Scientist: The target is a HIT domain-containing protein from Pseudomonadota, possibly one domain of a longer chain. Its sequence: MTEYHLDERLARDSDLVTKIGLCELRLMKDGRWPWLVLIPQRGGISEVFELTPLDQTMLTFETALVGEALKRATGATKINVAAIGNIVRQLHVHVIARNEGDPNWPGPVWGFGSAEIRDDEERASLAAKLVEALKS
The binder is a 91-residue minibinder. Its starting sequence, our first baseline: MRREKLKKLLEAARNGAPDEEIIEALAELFGLDDEELERFKRARKSSGGRKRRLFPAIINFIKMMSRAKNLSDKEYDHAEEDLKFMVEIVR

A model of the two together, with the target as the first chain:
């Protein structure tokens, strides 16, 4: 049984927003999009099918919960959800607010340009807004 | 004590108890007061705000827990924590 440890690259590139049931919720520092990641707090997990069926259900529930909150908090046109992790193998689910005319619209965020770090105060403000949206 | 109340909840679900009975066992497990208990019961009937969408997820999760096999004690503890989180959203 492996203890849960957040991958250092995820910790470096994001801020903790809050811990929820299964997942910790983090906000990516790249400010080109409002970009969240959900990381199941389970050690040694790289794939969804390695989670128990209960945890798989909870991951889906929390993805939907967070996606709805993100859409309300940002006014997004769409929420994109993906589990792409070829480099950071720890299982994490991306939940990204997209608007018409945002960088690379309508293409995905992957492989486009370079990160533009959102200001510390702006990240804290967005994180606080998300916590409030999850409560309501 | 807590594990015994969880067993009661899961046995009710496993035996096909009506949702109202499952809700009452849930209330005992997490110490819901009468107003909170009534809120959960009303959520079944599509009353209340956005949080009413969470109630079917709570019930389905309990039923999944009741049918889970070969989970370790730690895995059951994690599932109970997840259930508590879902309840706190509605509570």
């Amino acid at each position: 049984m492996t203890e849960y440890h957040l991958d250092e690259r995820l910790a470096r590139d994001s801020d903790l927003v809050t811990k929820i049931g299964l997942c910790e919720l983090r906000l990516m520092k790249d400010g080109r999009w409002p970009w969240l990641v959900l990381i199941p707090q389970r050690g040694g997990i790289s794939e969804v099918f390695e989670l128990t069926p209960l945890d798989q259900t909870m991951l889906t529930f929390e993805t939907a919960l967070v996606g709805e909150a993100l859409k309300r908090a940002t006014g997004a046109t769409k929420i994109n959800v993906a589990a792409i992790g070829n480099i950071v193998r720890q299982l994490h689910v991306h939940v990204i607010a997209r608007n018409e005319g945002d960088p690379n619209w309508p293409g995905p965020v992957w492989g486009f340009g370079s990160a533009e770090i959102r200001d510390d105060e702006e990240r804290a403000s967005l994180a606080a807004k998300l916590v409030e949206a999850l409560k309501s | 004590m807590r594990r015994e109340k969880l067993k009661k909840l899961l046995e009710a679900a496993r035996n096909g108890a009506p949702d109202e009975e499952i809700i009452e066992a849930l209330a005992e497990l997490f110490g819901l007061d009468d107003e909170e208990l009534e809120r959960f019961k009303r959520a079944r009937k599509s009353s209340g705000g956005r949080k009413r969408r969470l109630f079917p997820a709570i019930i389905n999760f309990i039923k999944m827990m009741s049918r889970a096999k070969n989970l370790s004690d730690k895995e059951y503890d994690h599932a109970e924590e997840d259930l508590k989180f879902m309840v706190e959203i509605v509570r």
What does the site look like?

Colleague: Mostly one target helix, with a greasy face made by Leu54, Met58, Phe61 and Leu65. Charged residues surround it: Asp55, Glu62, Glu68 and Arg72, with Arg42 on a nearby loop. Met1, Ile20, Gly21 and the chain end around Ser136 complete the site. The binder meets it with its fourth and fifth helices. From helix 4, Arg50 pairs with Glu68 and Leu54, Ala57, Phe61, Met64 and Met65 cover the greasy face. From helix 5, Phe85, Met86 and Ile89 do the same, while Asp82 pairs with Arg42. All of this, structures and binding effects alike, is computed; nothing here has been measured.

Scientist: Take M65P + L71D + A79F first. Binder Met65 is in helix 4, Leu71 in the loop after it, and Ala79 in helix 5. How does this variant do?

Colleague: It is predicted to be a weaker binder, so the baseline stays. Before the change, Met65 lies against target Leu54, while Leu71 and Ala79 only graze that area. The model finds no reliable placement for the variant, so there are no new contacts to compare. A likely problem is proline inside a helix, which tends to disrupt it, but the three mutations can't be separated.

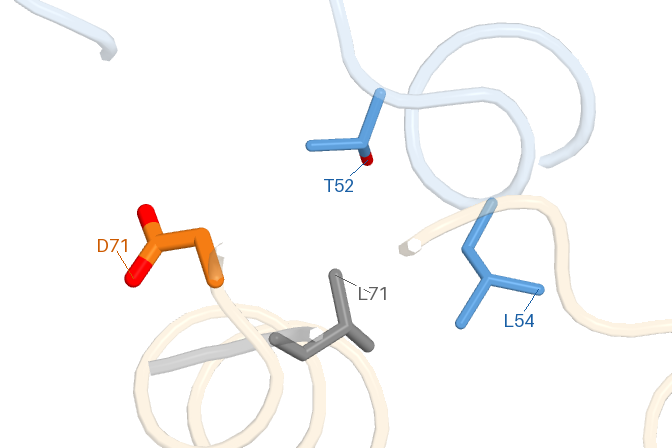
Close-up of the binder mutation L71D near target Thr52 and Leu54, with the old side chain in gray, the new one in orange and the target's residues in blue. Here and below, any dashes link polar atoms that lie close in one sampled model; the description keeps to bonds found in a majority of the models.

Scientist: Next is R53M + F61L + E75D. Arg53 and Phe61 are on helix 4 and Glu75 is on helix 5. Does leucine do Phe61's job?

Colleague: The variant is disfavored by the calculation, and the baseline is unchanged. Phe61 starts out against target Leu54, Arg53 sits at the edge of Glu68, and Glu75 is just within reach of Thr52. The variant's docking is too uncertain to read. Leucine is still greasy but lacks the aromatic ring, which may matter at 61. R53M also removes a positive charge near Glu68, so the blame can't be assigned.

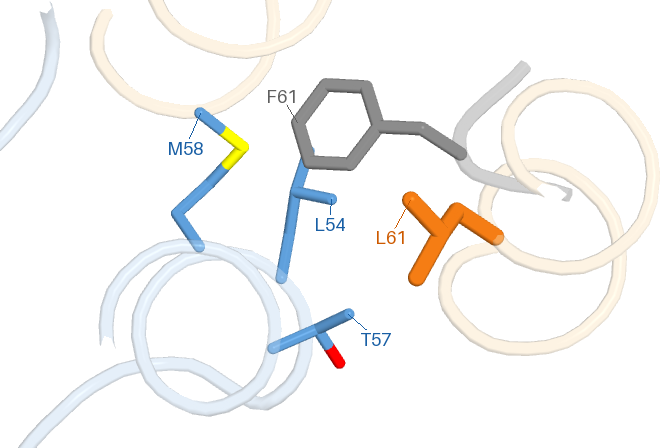
Close-up of the binder mutation F61L with target Leu54, Thr57 and Met58.

Scientist: Now M65S + K74L + F85H. That puts a small polar residue at 65, a greasy one at 74 and a histidine at 85.

Colleague: It underperforms in silico, and we keep the baseline. Phe85 has the most to lose: it fills a pocket formed by target Ile20, Gly21, Met58 and Leu65. Met65 touches Leu54, and Lys74 lies along Met1. None of the replacements can be placed with confidence. Histidine is aromatic but polar, so it probably suits that greasy pocket less well, though the other two mutations may contribute.

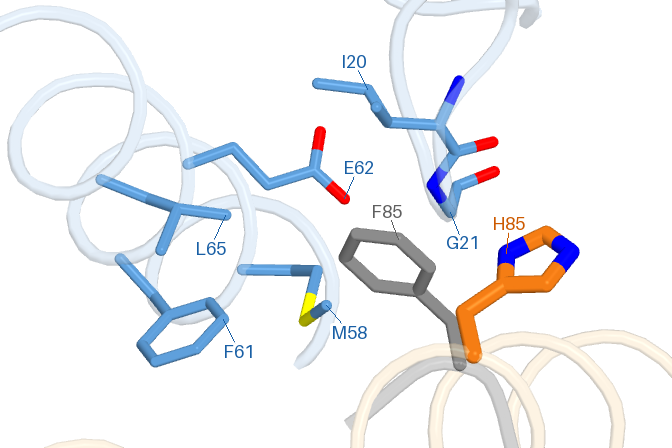
Close-up of the binder mutation F85H, laid onto the earlier design's pose, with target Ile20, Gly21, Met58, Phe61, Glu62 and Leu65.

Scientist: What about L54R + F61Y? It puts a charge at 54, in the middle of helix 4, and a hydroxyl on the ring at 61.

Colleague: This variant is expected to be a stronger binder, and it becomes the new baseline. Leu54 used to touch only target Phe61. Arg54 still lies against Phe61, reaches Leu65 as well, and forms a salt bridge with Glu68. Tyr61 keeps the contact with Leu54. The opposite charge near Glu68 is the plainest candidate for the gain, but the two mutations arrive together, so neither can claim it alone.

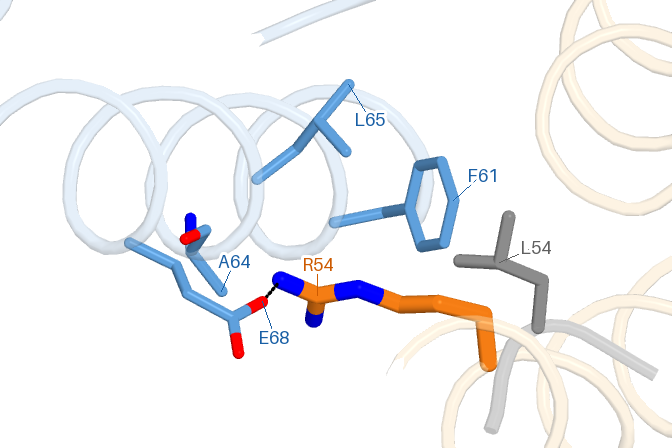
Close-up of the binder mutation L54R with target Phe61, Ala64, Leu65 and Glu68.

Scientist: On that baseline, E75R + F85L. Both are in helix 5, and leucine at 85 at least stays greasy.

Colleague: It is predicted to bind much more weakly, so the baseline with Arg54 and Tyr61 stands. Phe85 is packed among target Ile20, Gly21, Met58 and Leu65, whereas Glu75 hardly meets Thr52. The variant gives no trustworthy pose. Leucine is smaller than phenylalanine and has no ring, so it probably fills the pocket less well. The charge reversal at 75 could also play a part.

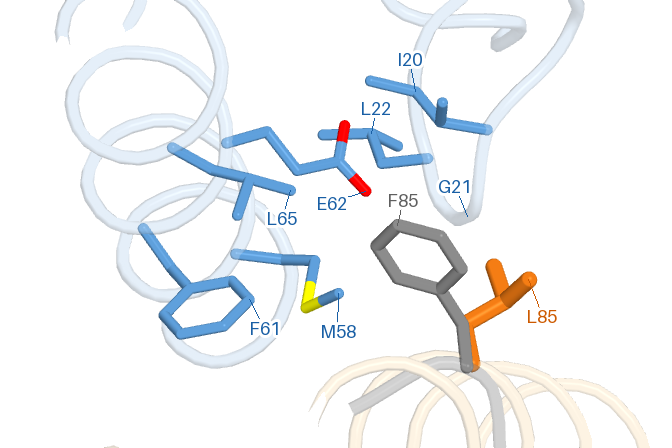
Close-up of the binder mutation F85L, laid onto the earlier design's pose, with target Ile20, Gly21, Leu22, Met58, Phe61, Glu62 and Leu65.

Scientist: Then R54Y + M65Q + I89T. Tyrosine could still cover Phe61, couldn't it?

Colleague: Perhaps, but the variant is predicted to be strongly deleterious, and the baseline holds. Arg54 covers target Phe61 and Leu65 while pairing with Glu68, and Ile89 rests on the same two greasy residues from helix 5. Met65 is only at the margin of Leu54. The new interface can't be resolved. Tyrosine has no positive charge to offer Glu68, a plausible cost, but two greasy side chains also turn polar here.

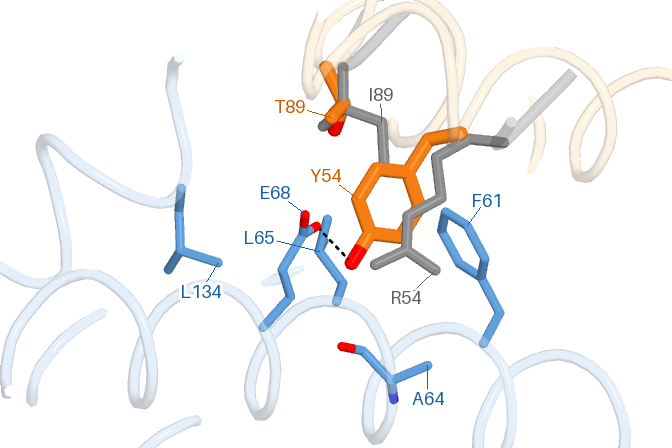
Close-up of the binder mutations R54Y and I89T with target Phe61, Ala64, Leu65, Glu68 and Leu134.

Scientist: Y61F + L71F would take the hydroxyl off again at 61 and put a ring in the loop at 71. Is that better for a greasy surface?

Colleague: No, the calculation ranks it as a weaker binder, and the baseline remains. This time the pose is readable. Phe61 touches target Leu54 just as Tyr61 did, and Phe71 now makes a proper contact with Leu54, where Leu71 only brushed it. On contacts alone the variant looks no poorer, so they don't explain the result. Added greasy contact isn't enough to predict a gain.

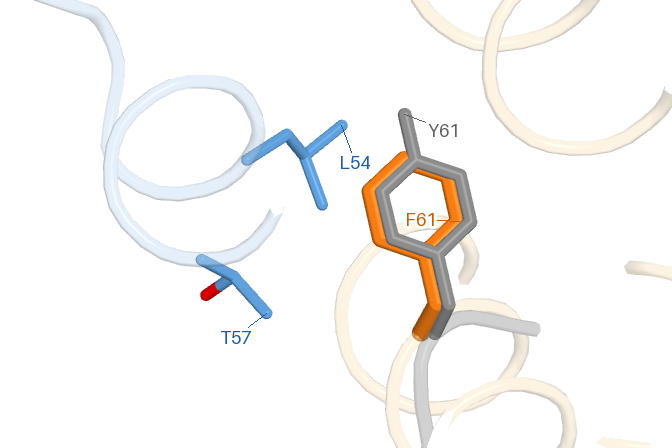
Close-up of the binder mutation Y61F with target Leu54 and Thr57.

Scientist: R54H + D82A removes two charged side chains, one from each helix. What does that cost?

Colleague: Very little: the variant is predicted to be neutral, about level with the baseline, which we keep. His54 still covers target Phe61 and Leu65 but loses the salt bridge with Glu68. Asp82 had paired with Arg42 and hydrogen-bonded to the backbone of Leu22, yet it also sat close to Asp55 and Glu62, which carry the same charge. Ala82 keeps only the contact with Met58. Relief from that repulsion may offset some of the lost pairing. Smaller shifts occur elsewhere, such as Lys51 gaining a hydrogen bond to the backbone of Lys135.

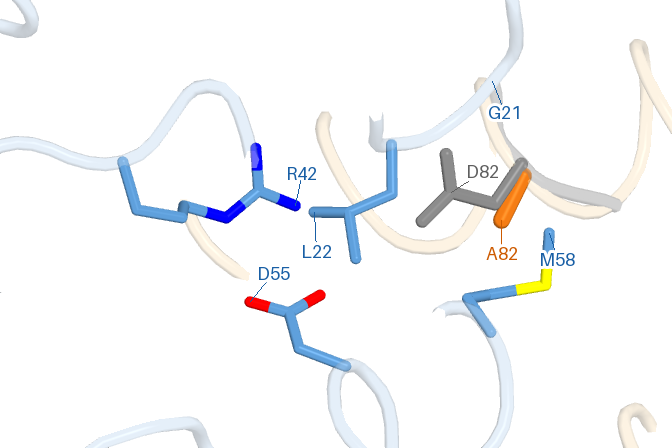
Close-up of the binder mutation D82A with target Gly21, Leu22, Arg42, Asp55 and Met58.

Scientist: If 82 can lose its charge, try something big there: R50W + D82W.

Colleague: That one is expected to be a far weaker binder, and the baseline stays. Arg50 lies along target Glu68 and Arg72 and hydrogen-bonds to the backbone of Ser136; Asp82 has the contacts we just described. With two tryptophans, no dependable pose emerges. Tryptophan is much larger than aspartate, so crowding at 82 is a fair guess, but losing Arg50 could be just as costly.

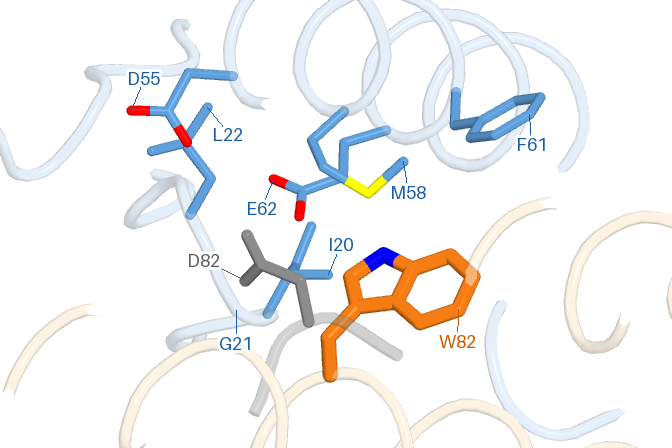
Close-up of the binder mutation D82W with target Ile20, Gly21, Leu22, Asp55, Met58, Phe61 and Glu62.

Scientist: A smaller choice at 82, then: K51Q + A57L + D82T. Ala57 faces the target from the middle of helix 4.

Colleague: It falls far behind the baseline in silico, so nothing carries forward. Ala57 sits directly on target Phe61, Lys51 skirts Lys135 and Ser136, and Asp82 pairs with Arg42. The predicted complex is too uncertain to show what replaces those contacts. Leucine is bulkier than alanine and may not fit where 57 meets Phe61. Threonine also removes the charge at 82, but in this company its own effect is hidden.

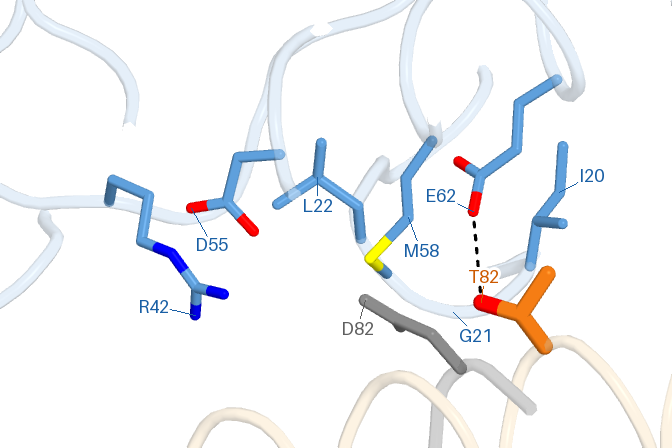
Close-up of the binder mutation D82T with target Ile20, Gly21, Leu22, Arg42, Asp55, Met58 and Glu62.

Scientist: R50H + R54A + Y61I changes three contact positions on helix 4 at once. How much does the baseline depend on them?

Colleague: Heavily, it seems: the variant is predicted to bind far more weakly, and the baseline is kept. Arg50 and Arg54 both lie near target Glu68, and Tyr61 covers Leu54. No convincing pose comes out for the replacements. Taking away both arginines probably leaves Glu68 poorly matched, although isoleucine also costs the ring at 61. The trio can't be untangled.

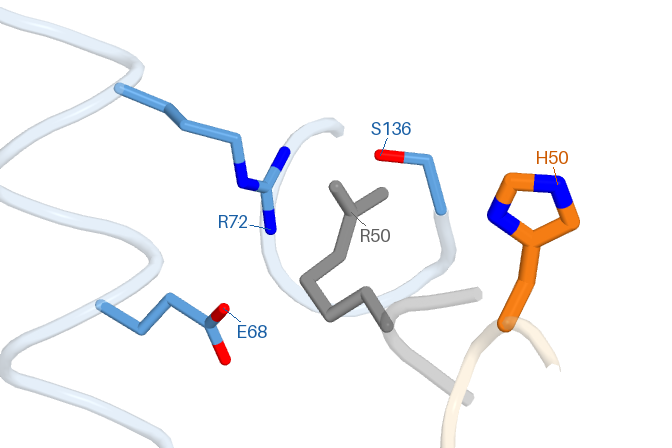
Close-up of the binder mutation R50H, laid onto the earlier design's pose, with target Glu68, Arg72 and Ser136.

Scientist: Back to D82A in a different setting: N70G + D82A + I89V. Asn70 is in the loop and touches nothing on the target.

Colleague: This variant outperforms the baseline in silico and replaces it. Ala82 again gives up the pairing with target Arg42 and keeps Met58, while no longer placing a negative charge near Asp55 and Glu62. Val89, one carbon shorter than isoleucine, holds on to Phe61 but lets go of Leu65. Tyr61 picks up Thr57 and Met58, and Phe85 trades Met58 for Phe61. Less repulsion around 82 is a reasonable inference, but D82A was only neutral alongside R54H, so the gain belongs to the set.

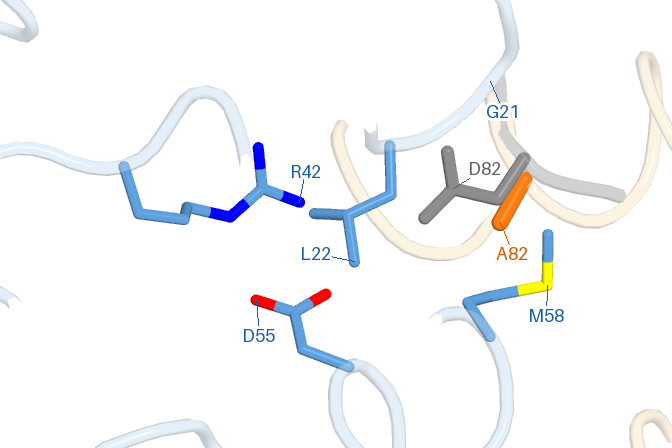
Close-up of the binder mutation D82A with target Gly21, Leu22, Arg42, Asp55 and Met58.

Scientist: With Gly70, Ala82 and Val89 in place, consider K41R + M64L + K74R. Two of these keep the charge, and one swaps a greasy residue for another.

Colleague: It is predicted to be deleterious, so the baseline stays. Met64 touches target Pro53, Leu54 and Thr57, but Leu64 keeps only Thr57. Arg74 still lies on Met1, residue 41 is away from the interface, and His78 gains a hydrogen bond to Arg42. The shorter reach of leucine at 64 is the clearest loss, though K74R can't be ruled out.

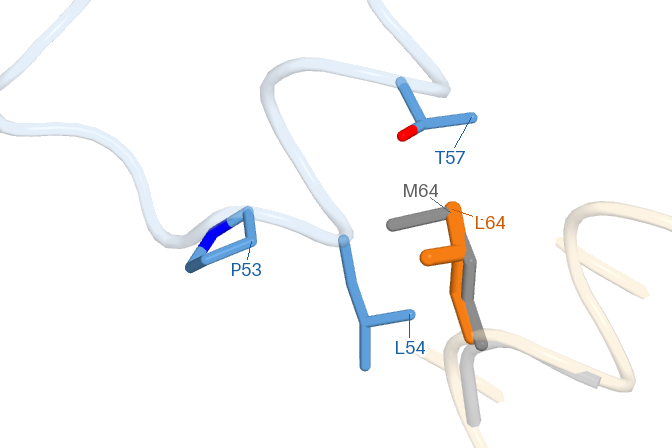
Close-up of the binder mutation M64L with target Pro53, Leu54 and Thr57.

Scientist: I62V + A68I + E81D: only Ala68, in the loop, is near the target. Would a larger greasy side chain there help?

Colleague: The variant is disfavored by the calculation, and the baseline is unchanged. Ile68 does make a firmer contact with target Leu54 than Ala68, and Val89 regains Leu65. Positions 62 and 81 touch nothing before or after. The contacts therefore point the other way from the prediction and don't account for it.

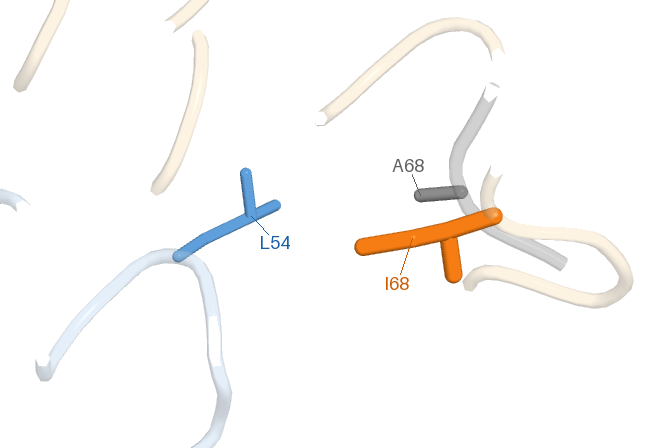
Close-up of the binder mutation A68I with target Leu54.

Scientist: R50M + F85Y tests two central positions with side chains of similar size.

Colleague: Similar size doesn't rescue it: the variant is predicted to be a far weaker binder, and we keep the baseline. Met50 still lies along target Glu68 and Arg72 but loses the hydrogen bond to the backbone of Ser136. Tyr85 keeps Ile20, Gly21, Phe61 and Leu65 and drops Glu62. Methionine is uncharged and can't answer Glu68 as arginine does, which may explain part of the fall; the share due to the new hydroxyl at 85 is unknown.

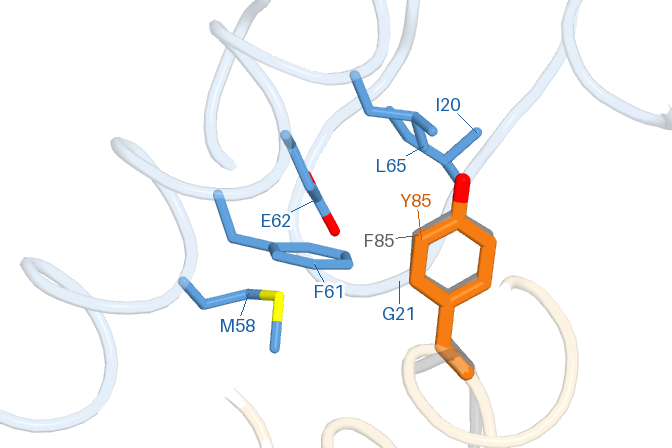
Close-up of the binder mutation F85Y with target Ile20, Gly21, Met58, Phe61, Glu62 and Leu65.

Scientist: Now I58L + A68I + K74R. Could arginine at 74 find a partner near the target's first residues?

Colleague: It does, yet the variant is still predicted to bind more weakly than the baseline, which stays. Arg74 keeps target Met1 and adds a salt bridge with Glu3. Ile68 again settles on Leu54, and residue 58 has no target contact either way. Phe85 loses its contact with Phe61. That may be part of the cost, but the contacts give no clear reason for the overall result.

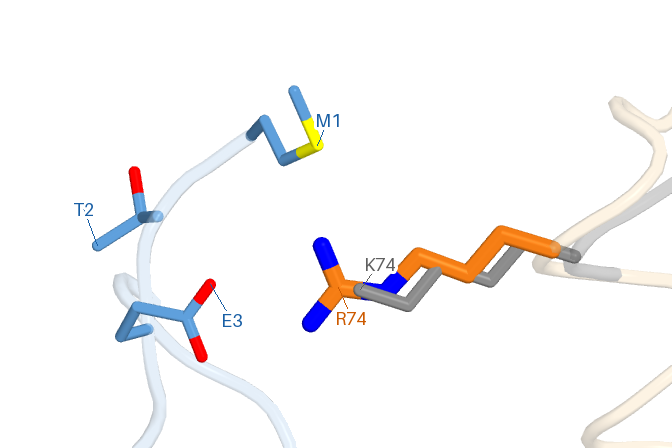
Close-up of the binder mutation K74R with target Met1, Thr2 and Glu3.

Scientist: M65A + D73E + K84E returns to 65, this time with a small nonpolar residue. Positions 73 and 84 on helix 5 don't touch the target.

Colleague: It is predicted to be beneficial, and it becomes the baseline. Met65 had only a marginal contact with target Leu54, whereas Ala65 sits properly against it. His78 gains a hydrogen bond to Arg42, and Tyr61 gives up Thr57. Alanine is small, nonpolar and at home in a helix, so it plausibly suits this spot. The two glutamates make no target contact, but their influence can't be excluded.

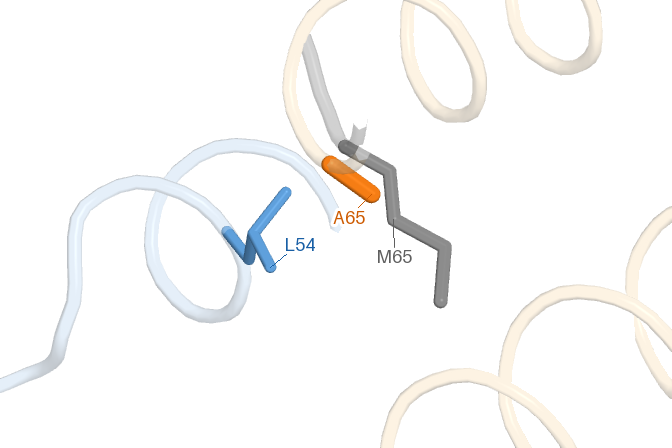
Close-up of the binder mutation M65A with target Leu54.

Scientist: On this baseline, A57V + Y61F + K74R. Valine is a smaller step up from alanine than leucine was.

Colleague: Even so, the variant is expected to be a much weaker binder, and the baseline is retained. Val57 stays on target Phe61, Phe61 of the binder keeps Leu54 and Met58 and adds Thr57, and Arg74 remains on Met1. Every listed contact survives, so they don't explain so large a drop. Extra bulk at 57 is one possibility, but it isn't isolated.

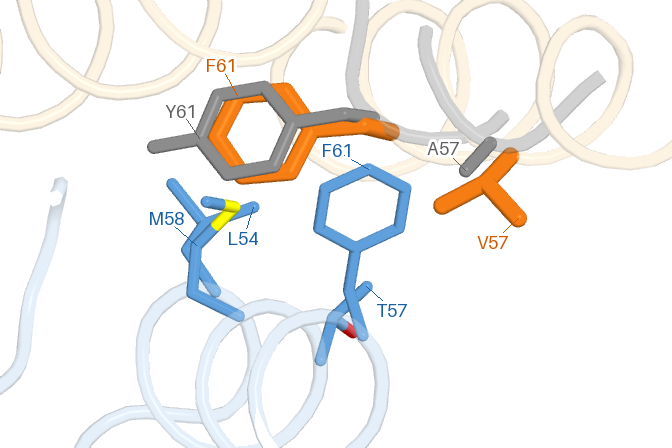
Close-up of the binder mutations Y61F and A57V with target Leu54, Thr57, Met58 and Phe61.

Scientist: And L37V + M64L + K74R? Leu37 is in helix 3, away from the target.

Colleague: This variant underperforms in silico, so the baseline stands. Leu64 keeps target Leu54 but loses Pro53, which Met64 reaches. Arg74 lies on Met1 just as Lys74 does, and residue 37 has no contact in either form. The shorter side chain at 64 is again a plausible cost, with K74R once more alongside it.

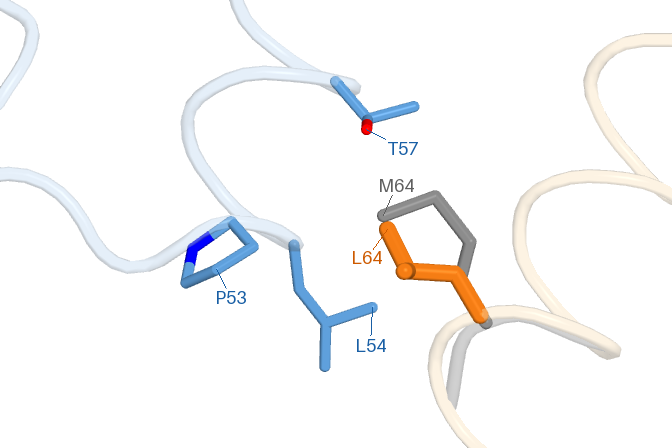
Close-up of the binder mutation M64L with target Pro53, Leu54 and Thr57.

Scientist: So which design comes out best overall?

Colleague: The one with M65A + D73E + K84E, built on the earlier gains. It is predicted to bind far more tightly than the starting design. Its sequence: MRREKLKKLLEAARNGAPDEEIIEALAELFGLDDEELERFKRARKSSGGRKRRRFPAIINYIKMASRAKGLSEKEYDHAEEALEFMVEVVR

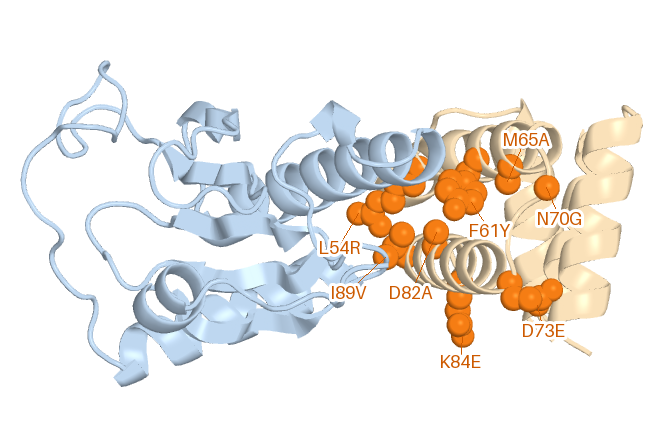
The whole final complex, with the target in pale blue, the binder in pale orange, and the side chains that differ from the start shown as orange spheres.

Scientist: What, then, does this target want from a binder?

Colleague: The predictions favor positive charge facing target Glu68 and compact, greasy packing over Leu54, Met58, Phe61 and Leu65. Arginine suits binder position 50, where tryptophan, histidine and methionine all appear in much weaker variants. It also suits 54. Histidine there came out neutral beside D82A, while tyrosine and alanine sat in far weaker sets. In the final model, Arg53 pairs with Glu68 too.

For the greasy face, keep phenylalanine at 85: histidine, leucine and tyrosine all coincide with losses. Tyrosine is favored at 61, over phenylalanine, leucine or isoleucine, though contacts don't show why its hydroxyl would help. Keep methionine at 64 for its reach to Pro53 and Leu54. Small alanine looks best at 57 and 65; bulk at 57, and proline or polar residues at 65, are best avoided. At 89, valine is acceptable and threonine doubtful.

At 82, alanine is the safest choice seen, near Asp55 and Glu62; tryptophan and threonine fare badly in their sets. Lysine at 74, against Met1, is worth keeping, since no variant that changes it improves. And don't count on extra contact from the loop: larger side chains at 68 and 71 reach Leu54 without a predicted benefit. Most of these mutations were tested in groups, so treat each preference as a lead to test singly, not as a proven rule.